# Designing a minibinder for a GntR-family regulator

An arginine projects from a helix of our target, a GntR-family transcriptional regulator from Geomicrobium. Its side chain offers a binder both a positive tip and a hydrocarbon stem. We start with a helical minibinder of 64 residues. All structures and binding outcomes here are computed, and none has been checked by experiment.

Target sequence: MINIDPSSKEPIYRQIVTAFKEQVARGVLEQNEKIPSVRELSSQIVVNPNTISKAYQELEREGIIITVRGRGTFIAEQVVKEIVSKDIEEVKEKVKQLVLEGYYAGIEKEVMQDWVACYYNQFGGKS

Starting binder: MTFDELMDKADNLQMEFTLLGGEEHIDEAYASLDEVMEIDKTKDKEGIERMIAYLEETVERLSQ

The two are predicted to dock like this:
Amino acid sequence: MINIDPSSKEPIYRQIVTAFKEQVARGVLEQNEKIPSVRELSSQIVVNPNTISKAYQELEREGIIITVRGRGTFIAEQVVKEIVSKDIEEVKEKVKQLVLEGYYAGIEKEVMQDWVACYYNQFGGKS
Amino acid sequence: MTFDELMDKADNLQMEFTLLGGEEHIDEAYASLDEVMEIDKTKDKEGIERMIAYLEETVERLSQ
């Protein structure tokens, strides 16, 4: 299920992209599974159809979905990502910001480490 | 083909157009989506058949 927070600072199309990627990482959406059309998804979640189209374009650019001519759009059988040093550095900066927020919230290091391990276990459905 | 089957076909073609056309054709893709949704509201069977023909031709052209 895709949950959209209209009050979030993150654009709605980005929230849709993140939700799909998380469902794929968790194994909820399987490779080669057909995804709903823009019209169908817009009836399931109250979101401007053009926003859904933008999210689908981003998912396709990132290799998460693929269009099969005459058949529709599906979760890619093999997710292919181009990893560049800039993307890795951006992840590192987000971890720093998360740790800083956790520090001021009183979250122990060991708790944060356990959370990281838990999420990797949830997202590694292919190992 | 039933109206619902025609709508499903149009949905698939409209999505294919959107993804294949990219930013260069994004305004036309948005317009086609708006028309597909209006056809669904009015149950315009002749309209959906014309939209399918248009989308098939457009996708074919962009695939070359």
């Amino acid at each position: 299920m895709i949950n959209i927070d209209p009050s979030s600072k993150e654009p709605i199309y980005r929230q849709i992209v993140t939700a799909f990627k998380e469902q794929v990482a968790r194994g909820v959406l399987e490779q080669n599974e057909k995804i709903p059309s823009v019209r169908e998804l817009s009836s399931q979640i109250v979101v401007n159809p053009n926003t859904i189209s933008k999210a689908y374009q981003e998912l396709e650019r990132e290799g998460i979905i693929i269009t099969v001519r005459g058949r529709g759009t599906f979760i890619a059988e093999q997710v292919v990502k181009e990893i560049v040093s800039k993307d890795i550095e951006e992840v590192k900066e987000k971890v720093k910001q998360l740790v800083l927020e956790g520090y001021y919230a009183g979250i122990e290091k060991e708790v944060m480490q356990d959370w990281v391990a838990c999420y990797y276990n949830q997202f590694g459905g292919k190992s | 083909m039933t109206f619902d089957e025609l709508m499903d076909k149009a949905d698939n073609l409209q999505m294919e157009f959107t993804l294949l056309g990219g930013e260069e054709h994004i305004d036309e893709a948005y317009a086609s989506l708006d028309e597909v949704m209006e056809i669904d509201k009015t149950k315009d069977k002749e309209g959906i058949e014309r939209m399918i023909a248009y989308l098939e031709e457009t996708v074919e052209r962009l695939s070359q």

That arginine is target R39. At the start, binder M7 and M37 lie against it, while D11 and D40 form salt bridges with it. Further along the binder's first helix, M15 and L19 meet target Y56, and E16 reaches the target loop holding R69 and G70. On the second helix, Y30 and L33 cover target V38, P49 and N50.

Each round makes one or more swaps in the incumbent, the best design so far, and compares the result with it.

## Round 1: L19->V

L19->V makes predicted binding stronger. The leucine, on the first helix, touches target Y56, Q57 and E60, whereas valine keeps only E60. Elsewhere, binder D8 gains a salt bridge to target R39, and M15 shifts from target T73 to T67. The shorter side chain may let the helix settle more comfortably. V19 is carried forward.

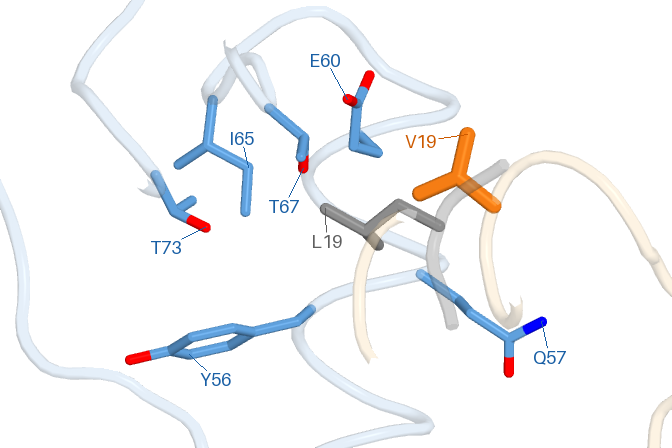
L19->V near target Y56, Q57 and E60, with the old side chain gray, the new one orange and target residues blue. Dashes in these pictures mark polar contacts in a single prediction; a bond that most other predictions lack is treated as absent in the text.

## Round 2: V19->L/Y30->I

In silico, the V19->L/Y30->I variant's affinity declines relative to the incumbent. Leucine regains target Y56 and Q57, and isoleucine, on the second helix, touches target N50 as tyrosine does. Binder D8, however, loses its salt bridge to target R39. This round alone cannot divide the cost between the swaps.

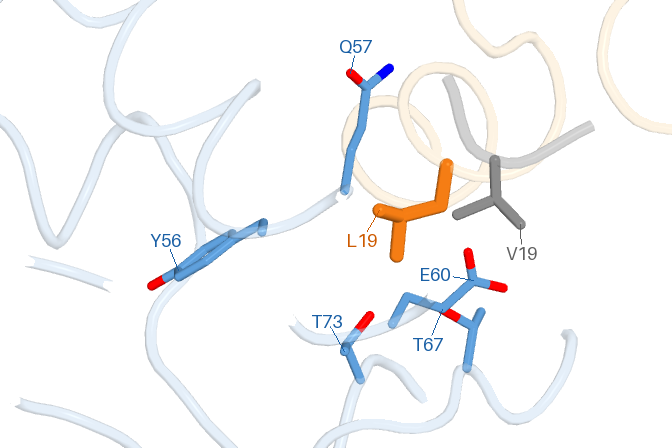
V19->L beside target Y56, Q57 and E60.

## Round 3: V19->L/S63->A

The V19->L/S63->A variant is predicted to bind worse than the incumbent. Leucine again reaches target Y56 and Q57, and binder D8 again loses its bridge. Near the binder's C-terminus, alanine lacks the hydroxyl with which S63 hydrogen-bonds to target R69. Either swap could contribute, though round 1 makes leucine a suspect.

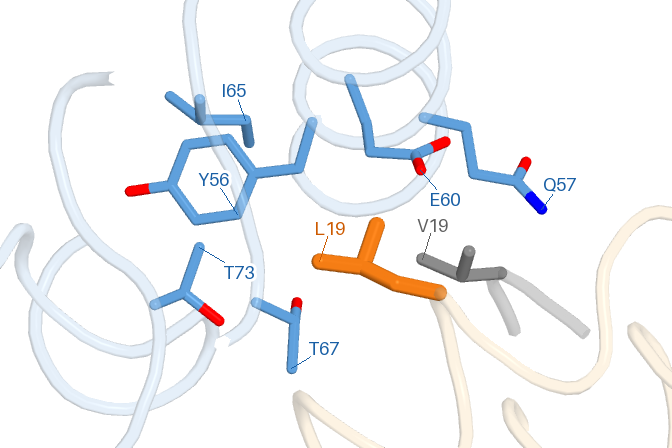
V19->L with target Y56, Q57, E60 and T67.

## Round 4: Y30->I

Y30->I weakens modelled binding. Both side chains touch target N50, but binder L33 loses that residue, M15 moves from target T67 to T73, and the D8 bridge disappears. Isoleucine branches next to the backbone, which may suit this helical position poorly. This swap could account for part of the decline in round 2.

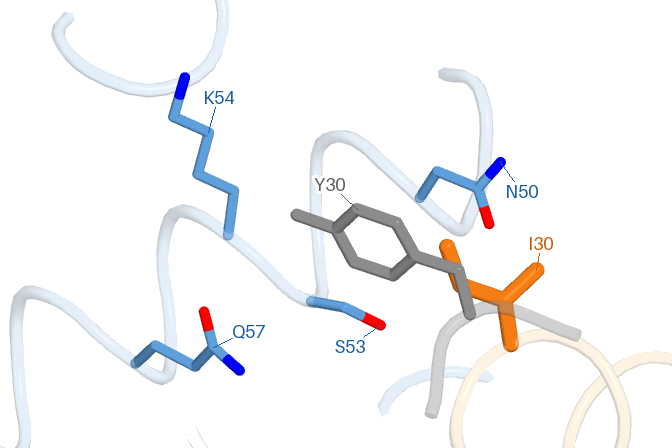
Y30->I near target N50, S53 and K54.

## Round 5: V59->A

Computed affinity falls with V59->A. On the third helix, valine only grazes target R69, while alanine's backbone hydrogen-bonds to it. Against that gain, binder D8 loses its bridge and T18 loses target Q57. The local contacts do not explain the decline; perhaps valine helps support the binder's fold.

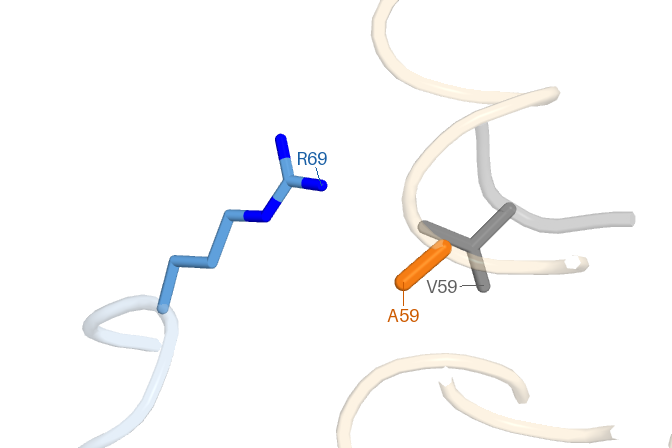
V59->A beside target R69.

## Round 6: M37->Y

The M37->Y variant's predicted binding is judged far worse. Methionine, on the second helix, rests against target R39 and P49. With tyrosine, the complex cannot be modelled reliably, so there are no new contacts to read. A rigid ring plausibly fails to fit where a flexible chain can bend.

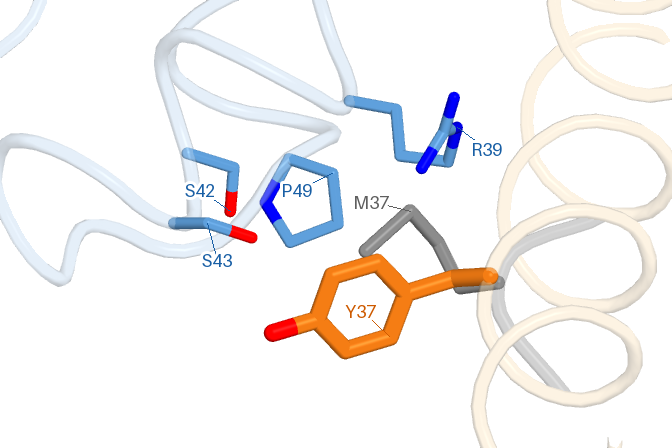
M37->Y near target R39, S42 and P49.

## Round 7: D11->E/E16->I

D11->E/E16->I makes predicted binding much weaker. In the incumbent's first helix, D11 hydrogen-bonds to target S37 and pairs with R39, while E16 pairs with target R69. The variant has no dependable placement. Lengthening one acid may spoil its geometry, and replacing the other removes a charge, but the effects are not separated.

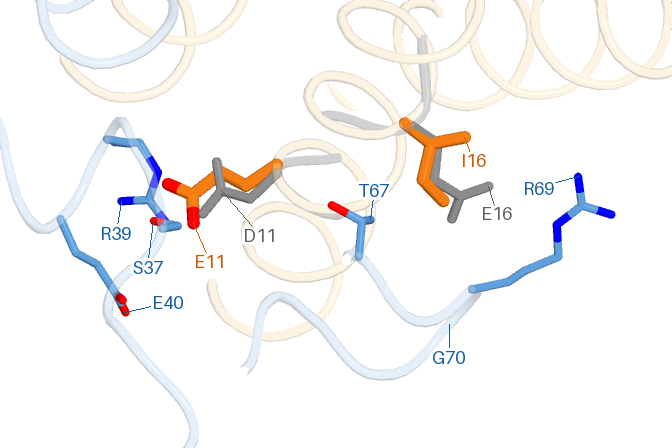
D11->E/E16->I laid onto the earlier design's pose, near target S37, R39 and R69.

## Round 8: M15->Y

In silico, the M15->Y variant's affinity is about level with the incumbent's. Methionine, on the first helix, touches target Y56 and T67. Tyrosine keeps these, adds V38, and hydrogen-bonds to target E60 and the backbone of Y56 and Q57. Binder V19 meanwhile loses target E60. A ring evidently fits, but the cost of taking its hydroxyl out of water may offset the new bonds. M15 stays.

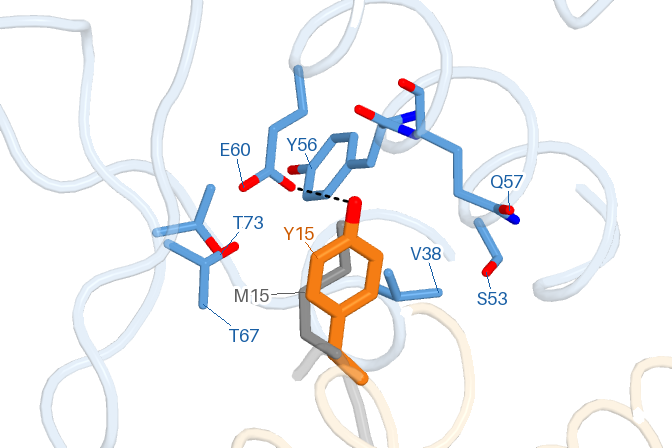
M15->Y among target V38, Y56, Q57, E60 and T67.

## Round 9: M7->Y

The M7->Y variant is predicted to bind far worse. Methionine lies against target R39 from early in the first helix, and with tyrosine no trustworthy complex emerges. Aromatic rings often stack well with arginine, but the space here may call for a slimmer side chain.

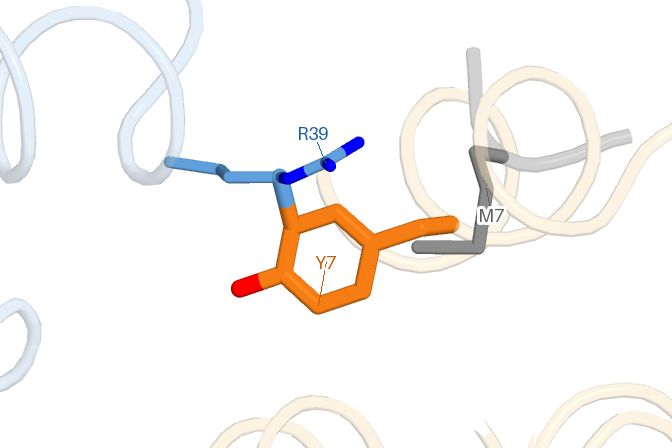
M7->Y beside target R39.

## Round 10: L33->A

L33->A lowers predicted affinity. From the second helix, leucine covers target V38, P49 and N50, while alanine only brushes V38, P49 and S53. A new salt bridge between binder E60 and target R69 does not make up the difference. The likely cost is leaving nonpolar V38 and P49 poorly covered.

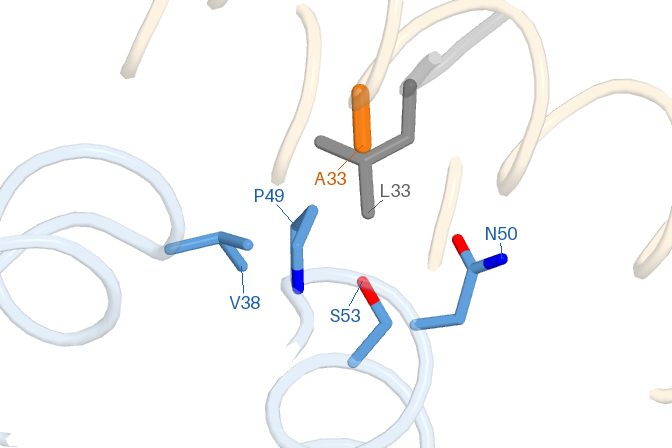
L33->A facing target V38, P49, N50 and S53.

## Round 11: M15->W/Y30->L

Computed affinity improves greatly with M15->W/Y30->L. Tryptophan keeps methionine's contacts with target Y56 and T67, extends to V38 and Q57, and hydrogen-bonds to T67. Leucine takes over tyrosine's contact with target N50, which binder L33 gives up.

The indole offers a broad nonpolar face and an NH donor, a good match for this partly polar patch. Leucine also favors helices more than the isoleucine tried earlier. Neither swap is tested alone, so the credit belongs to the pair, and both join V19 in the incumbent.

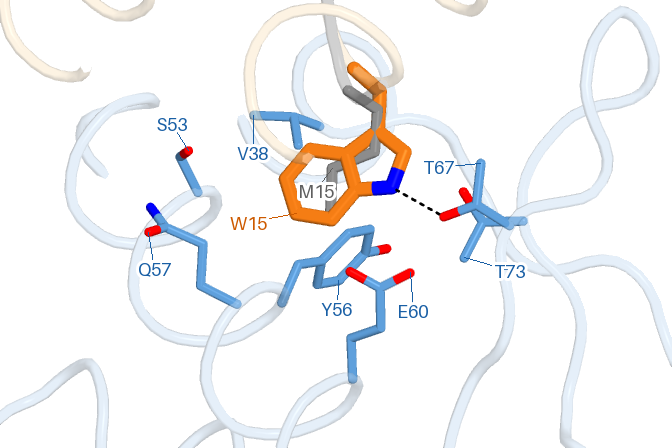
M15->W among target V38, Y56, Q57 and T67.

## Round 12: M7->Y/E16->W

The M7->Y/E16->W variant's predicted binding is judged far worse. The swaps replace the methionine against target R39 and the glutamate that pairs with target R69 and hydrogen-bonds to the G70 backbone. The variant's placement is unreliable. Since M7->Y alone has this effect in round 9, we learn little about tryptophan at 16.

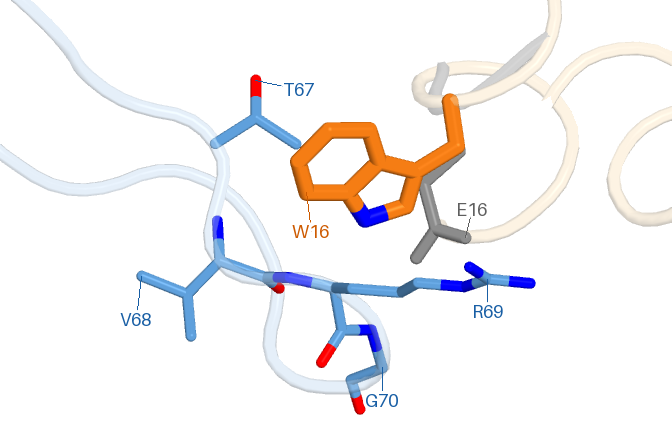
E16->W laid onto the earlier design's pose, near target R69 and G70.

## Round 13: E16->M

E16->M makes modelled binding much weaker, leaving no credible arrangement of the complex. Methionine has similar reach to glutamate but cannot replace its salt bridge to target R69, and is a poor hydrogen-bond partner for the G70 backbone. With position 16 now isolated, we can infer that the carboxylate matters, consistent with rounds 7 and 12.

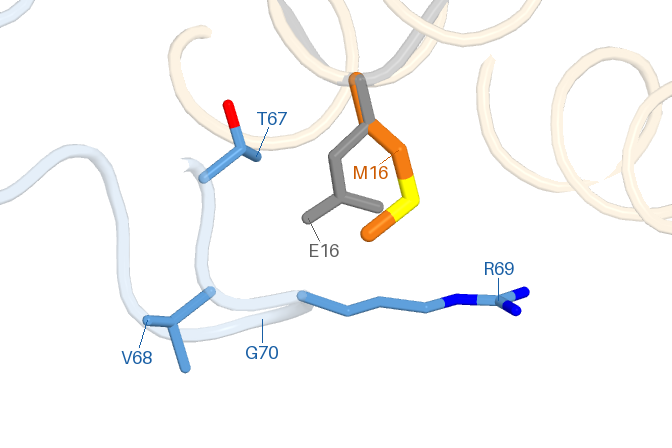
E16->M laid onto the earlier design's pose, beside the target's T67 to G70 segment.

## Round 14: M7->Q

In silico, the M7->Q variant's affinity drops far below the incumbent's. Glutamine still touches target R39, as methionine does, but neighboring binder D8 loses its salt bridge to that arginine. Taken with the tyrosine result, this suggests that position 7 needs a side chain that is both slender and nonpolar.

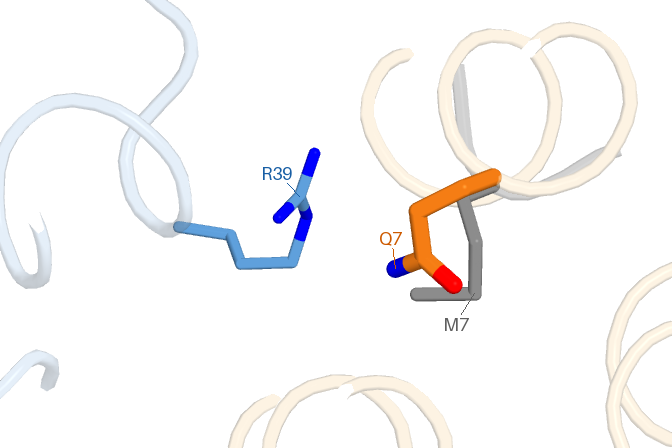
M7->Q beside target R39.

## Round 15: V19->I

The V19->I variant's predicted binding is judged about equivalent. Isoleucine touches target E60 just as valine does. Both branch at the beta carbon, and neither makes leucine's contacts with target Y56 and Q57, so shape may matter more here than size. V19 stays.

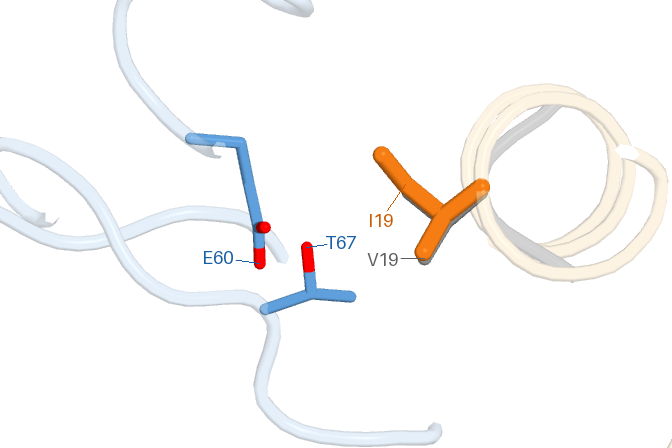
V19->I near target E60 and T67.

## Round 16: L33->F

L33->F makes predicted binding far weaker. Leucine sits against target V38 and P49, whereas the phenylalanine variant cannot be placed with any certainty. Since alanine also does worse, this spot appears to select for size, with a methyl too small and a ring too bulky.

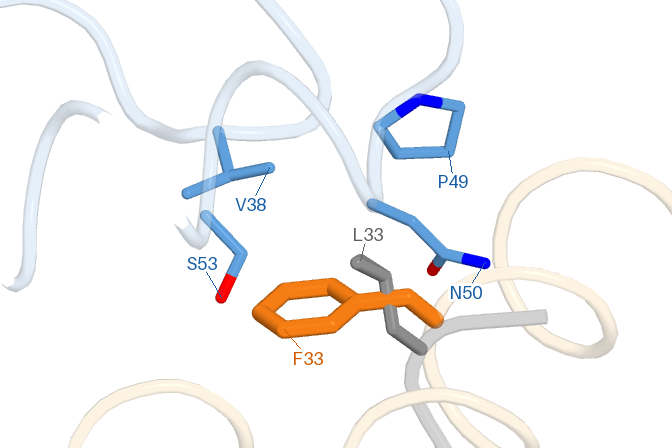
L33->F facing target V38, P49, N50 and S53.

## The final design

The best design comes from round 11 and carries M15->W/L19->V/Y30->L. It is predicted to bind far better than the start, with a confidently modelled interface.

Final binder: MTFDELMDKADNLQWEFTVLGGEEHIDEALASLDEVMEIDKTKDKEGIERMIAYLEETVERLSQ

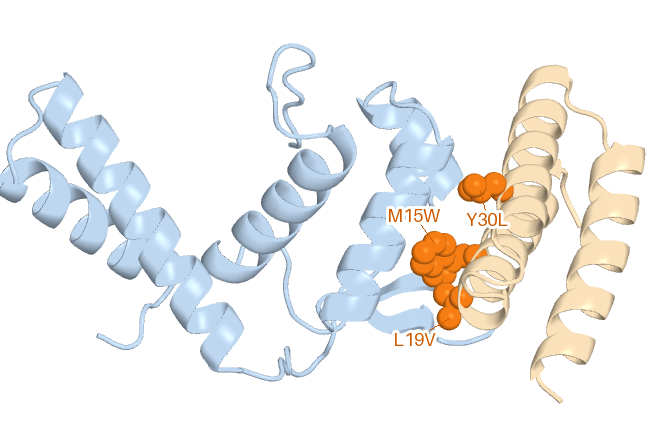
The final complex, with the target pale blue, the binder pale orange, and side chains changed by M15->W/L19->V/Y30->L as orange spheres.

## What this target wants

Around target R39, the predictions favor flexible nonpolar side chains, M7 and M37, together with the acids D8, D11 and D40. The D8 salt bridge is missing from several weaker variants, although its role is never tested directly. At target R69 and G70, they favor glutamate at binder position 16, with binder E60 and S63 also contacting R69.

Between these arginines, the predictions favor W15 against target V38, Y56, Q57 and T67, paired with L30 at target N50. They prefer valine or isoleucine at 19, beside target E60, and leucine at 33, over target V38 and P49. Valine is also preferred to alanine at binder position 59.

The predictions argue against tyrosine at 7 or 37, glutamine at 7, loss of the acid at 16, leucine at 19, isoleucine at 30, and alanine or phenylalanine at 33. Throughout, they favor side chains that match the local shape and charge, and extra contacts alone do not guarantee a gain.